# Side-chain swaps in a nanobody against a GNAT family acetyltransferase

The starting design is a 115-residue nanobody modelled against a GNAT family acetyltransferase from Eubacteriales. All structures and binding outcomes here are computed predictions, not measurements.

Target: MNNRKSFYDVSSFYNKKAILKCSFKGMRYQVQGVSKEDDEKVLQADVWPEPFCYEKTPLDFHTVKEFEYSEDGLDKVYGWICEQYEARKDEWDFALKNPLDKAKQMGLM

Starting nanobody: QVQLQESGGGLVQAGGSLRLSCAVSGIIFSDLNFYWYRQAPGKQRELVAIILTDDKTDYADSAKGRFTISRDNTKNTVYLQMDNLKPEDTAVYYCNADNLDHSYWGQGTQVTVSS

Numbering is sequential along each chain, with no antibody scheme. The binder's CDR3 pairs its backbone with target Y54 and E55 and reaches target K21 and R28. CDR1 meets target P51 and F52, while CDR2 lies along target L96 to L100. Each variant is compared with the baseline, the best design so far, beginning with this one.

## 1. I50L/D58R

In CDR2, I50 rests against target P99 and L100, and D58 hydrogen-bonds to the backbone of target L100. The pair ranks far worse, and the model cannot place the binder reliably. Arginine cannot accept a hydrogen bond as aspartate does, but either swap could be responsible.

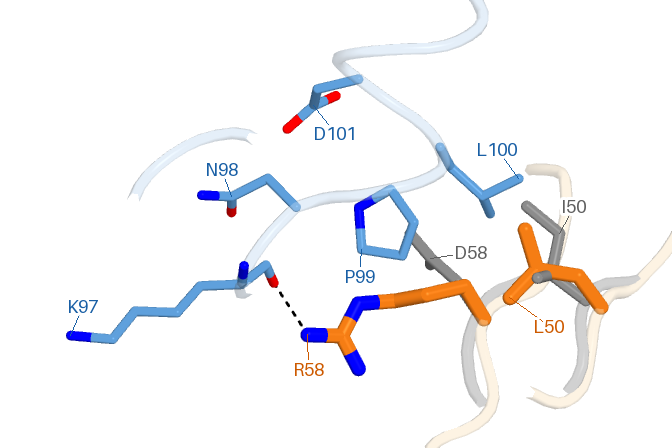
I50L/D58R near target P99 and L100, with old side chains gray, new ones orange and target residues blue. Dashes in these pictures mark polar contacts in a single prediction; the discussion ignores those that don't recur across predictions.

## 2. K56V

Binder K56, in CDR2, hydrogen-bonds to the backbone of target L96 and K97. Valine is predicted to strengthen binding and enters the baseline. It lies against target P99, while binder L52 reaches target L96 and binder N33 bonds to target E50. A compact nonpolar group probably suits this proline and leucine surface better than a flexible charged one.

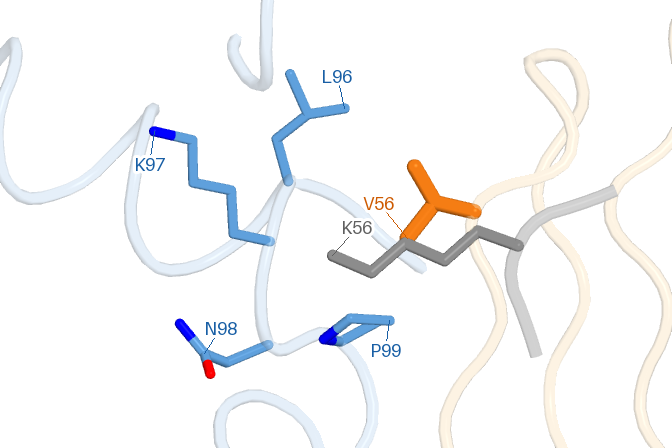
K56V beside target L96, K97 and P99.

## 3. L52F/D58E

Binder L52 touches target L96 and P99, and D58 holds the backbone of target L100. Predicted affinity falls steeply. The binder adopts another pose, with F52 against target F13 and K16 and E58 grazing target Y8 and S12. The larger side chains may not fit the original site.

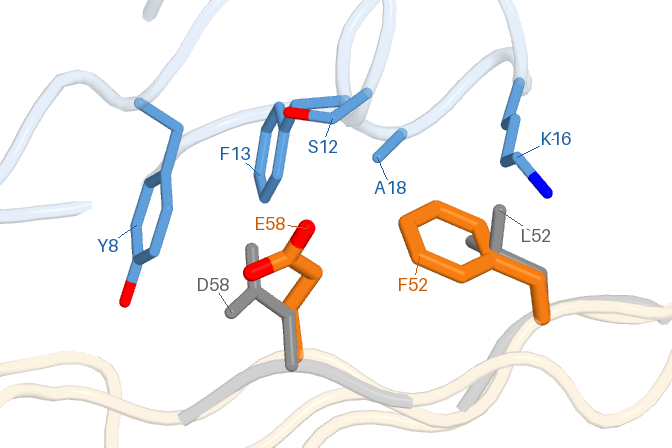
L52F/D58E near target Y8, S12, F13 and K16, with the old binder laid onto the new pose.

## 4. N33D

In CDR1, N33 hydrogen-bonds to target E50 and the backbone of target P51. The variant comes out behind in the prediction. D33 forms a salt bridge with target R28 instead, and binder L52 leaves target L96. In this setting, the new charge pair apparently does not repay the lost contacts.

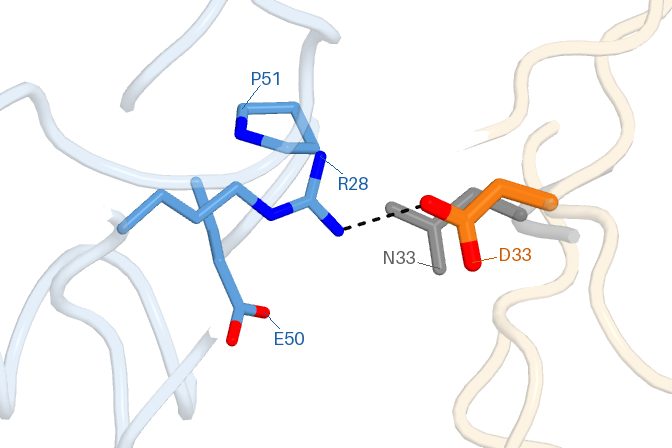
N33D among target R28, E50 and P51.

## 5. Y35F/I50V/L52W

Binder Y35 bonds to the backbone of target P51 and leans on target F52, while I50 and L52 cover target L96, P99 and L100. Together the swaps are predicted to be highly damaging. F35 keeps the ring contact but lacks the bonding hydroxyl, V50 hardly reaches target L100, and W52 meets target P51 and P99. Binder N33 also loses its hydrogen bonds, so the harm may have several sources.

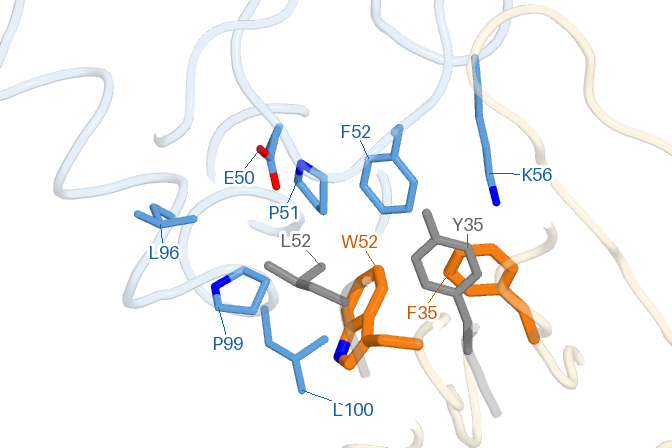
Y35F and L52W near target P51, F52 and P99.

## 6. S103V

In CDR3, S103 makes a backbone hydrogen bond to target E55. Valine ranks far worse. It touches target K56, but the bond to E55 disappears, as do contacts made by binder N33, L52 and D98. A branched side chain may push the loop's backbone out of position.

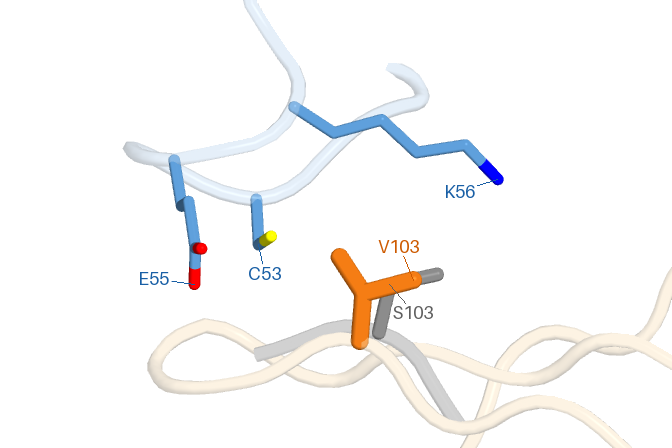
S103V beside target E55 and K56.

## 7. D98Q/D101S

In CDR3, D98 bonds to the backbone of target C53 and forms a salt bridge with target K56, while D101 forms one with target K21. Predicted affinity rises, and both swaps join the baseline. Q98 keeps the C53 bond and adds contact with target F52, and S101 hydrogen-bonds to K21. Close neutral contacts may be worth more here than the salt bridges, though neither swap is tested alone.

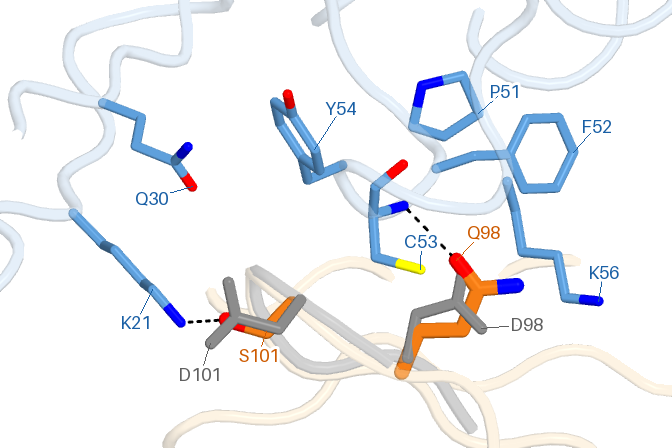
D98Q/D101S with target K21, F52, C53 and K56.

## 8. D55G/H102L

Binder D55, in CDR2, has no stable target contact, and H102, in CDR3, only brushes target C53 and E55. The pair is predicted to weaken binding. G55 and L102 engage the target no differently, so the contacts do not explain the result.

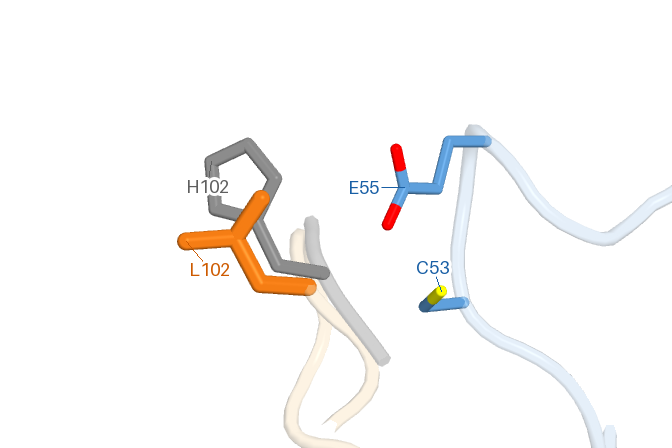
H102L near target C53 and E55.

## 9. N33D/H102L

Binder N33 still bonds to target E50 and P51, and H102 lightly contacts target C53 and E55. This variant ranks worse. D33 again pairs with target R28, binder L52 again leaves target L96, and L102 stays marginal. The pattern resembles N33D alone, although H102L may contribute.

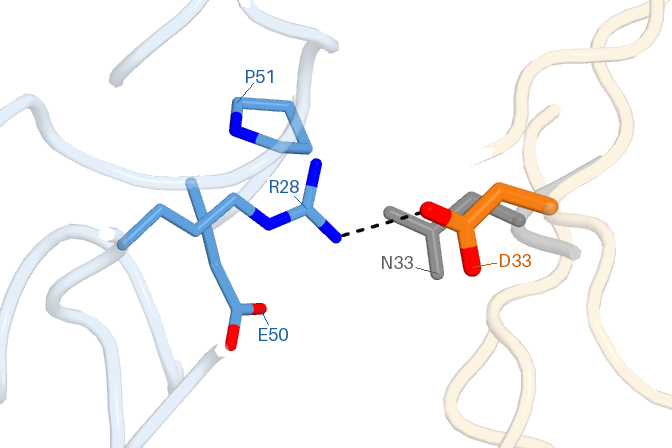
N33D with target R28, E50 and P51.

## 10. N99S/S101D

Binder N99 skims target R28 and C53, and S101 hydrogen-bonds to target K21. Predicted affinity falls. S99 only grazes C53, while D101 restores the salt bridge to K21. This fits a preference for serine at 101, but the swap at 99 prevents a firm conclusion.

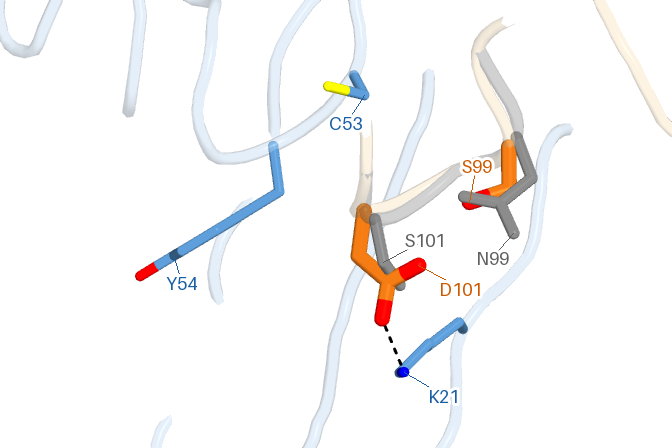
N99S/S101D near target K21, C53 and Y54.

## 11. Y35R

Binder Y35 bonds to the backbone of target P51 and sets its ring against target F52. Arginine is predicted to be severely damaging, and no reliable pose emerges. A flexible, charged side chain probably cannot supply both the aromatic surface and the precisely placed hydrogen bond.

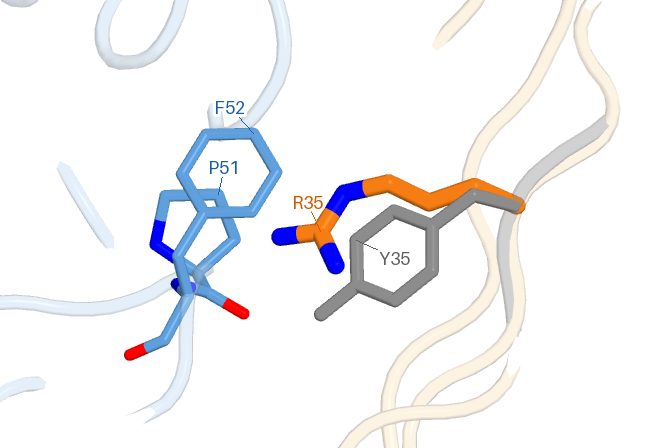
Y35R near target P51 and F52, with the variant laid onto the earlier design's pose.

## 12. S103N

Binder S103 bonds through its backbone to target E55 and now also touches target K56. Asparagine ranks worse. It retains the K56 contact but, like valine, loses the E55 bond, suggesting that small size matters more here than polarity alone.

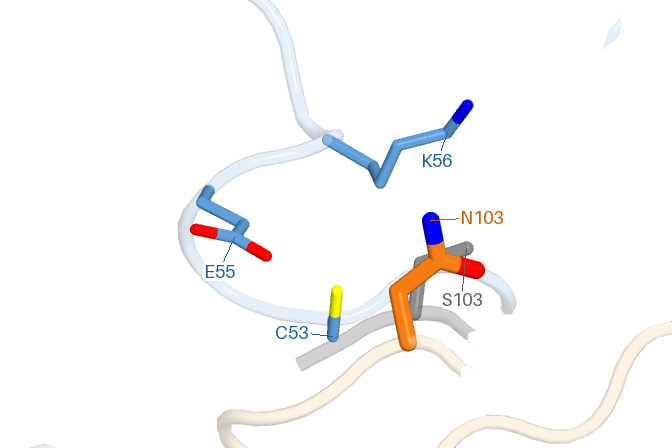
S103N beside target E55 and K56.

## 13. N33D/F34L/N99D

Binder N33 bonds to target E50 and P51, F34 has no lasting target contact, and N99 skims target R28 and C53. The combination comes out ahead in the prediction and becomes the baseline. D33 pairs with target R28, L34 remains out of contact, and D99 grazes C53. Binder I50 and L52 shift from target P99 toward P51, and binder L47 gains target F52.

N33D ranked worse in variants 4 and 9, so F34L, N99D or both probably tip the balance. The contacts do not show how, since variant 9 has similar gains.

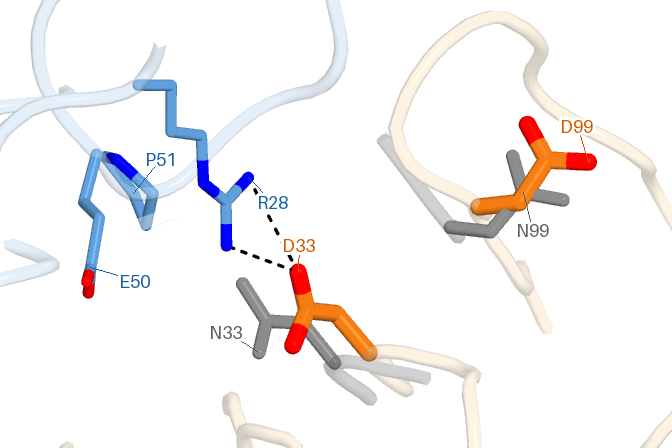
N33D and N99D near target R28, E50 and P51.

## 14. L52P

Binder L52 now rests on target P51. Proline is predicted to weaken binding. It has no stable target contact, though binder I50 regains target P99. The ring is probably too short to replace leucine and may also constrain CDR2.

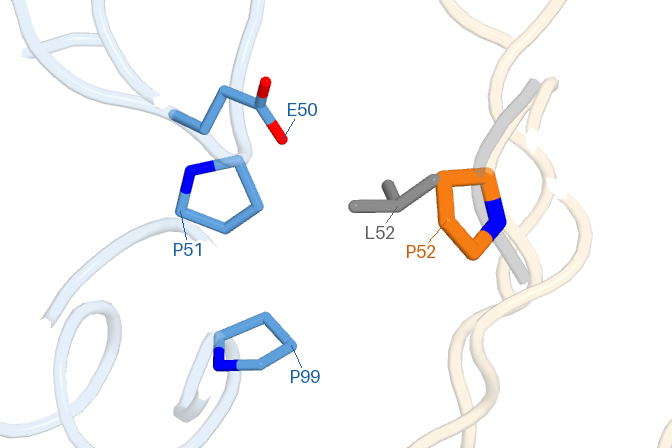
L52P near target P51 and P99.

## 15. I50F/Q98Y

Binder I50 contacts target P51 and L100, while Q98 lies against target F52 and bonds to the backbone of C53. The pair ranks far worse, leaving the binder's placement uncertain. Either new ring could crowd the interface.

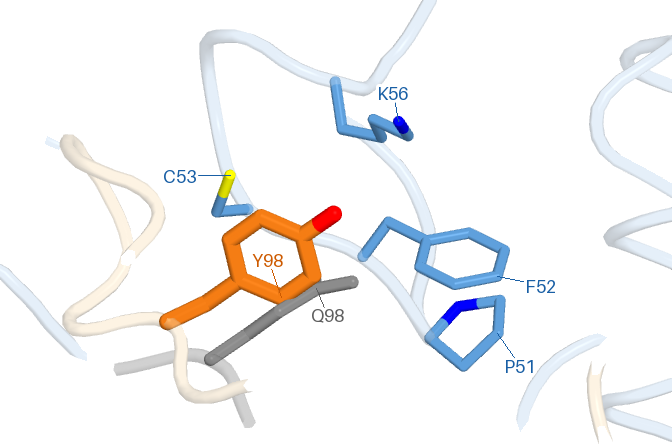
Q98Y near target F52 and C53.

## 16. S101N

Binder S101 hydrogen-bonds to target K21 and pairs its backbone with target E55. Predicted affinity falls with asparagine. N101 keeps these interactions and adds a bond to target Q30, so the contacts do not account for the decline.

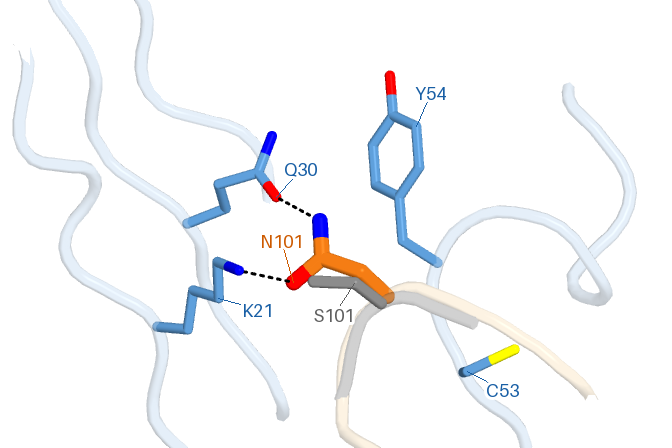
S101N with target K21 and Q30.

## 17. D31E/D54S/H102L

Binder D31, in CDR1, has no stable target contact, D54, in CDR2, brushes target L96, and H102 lies against target E55. The swaps are predicted to be tolerated, ranking about level with the baseline, which is kept. E31 and S54 stay out of contact, and L102 still touches E55. These positions appear peripheral, although opposing effects could cancel.

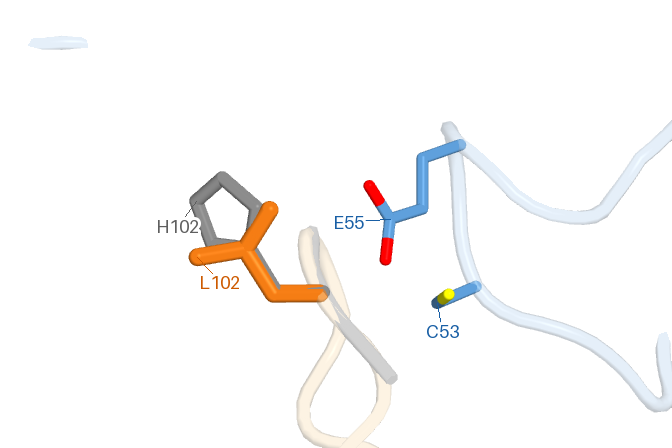
H102L beside target C53 and E55.

## The resulting design

The best design is variant 13, which carries N33D/F34L/K56V/D98Q/N99D/D101S. It ranks far better than the start, and its interface is predicted with confidence.

Final nanobody: QVQLQESGGGLVQAGGSLRLSCAVSGIIFSDLDLYWYRQAPGKQRELVAIILTDDVTDYADSAKGRFTISRDNTKNTVYLQMDNLKPEDTAVYYCNAQDLSHSYWGQGTQVTVSS

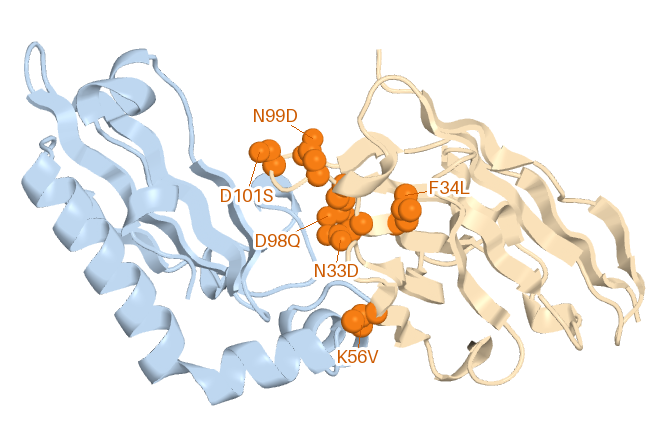
The whole final complex, with the target pale blue, the binder pale orange and side chains that differ from the start as orange spheres.

## What the predictions favor

Along target C53 to K56, the predictions favor a CDR3 that preserves backbone hydrogen bonds, with binder L100 pairing with target Y54 and serines at 101 and 103 bonding to target E55. Glutamine at binder 98, accepted together with S101, covers target F52 and C53. Binder 35 is best left as tyrosine, offering a hydroxyl to target P51 and a ring to target F52.

The surface formed by target P51, F52, P99, L100 and M109 favors aliphatic side chains, supplied by binder L47, I50 and L52, with binder D58 holding the backbone of target L100. Nearby, valine is preferred to lysine at binder 56. Aspartate at binder 33 pairs with target R28, but ranks better only alongside F34L/N99D.

The predictions argue against arginine at binder 35, proline at 52 and larger replacements for either CDR3 serine. Aromatic rings at 50, 52 or 98 also appear unfavorable, though they are tested only in combinations. An added salt bridge or hydrogen bond does not by itself ensure higher predicted affinity.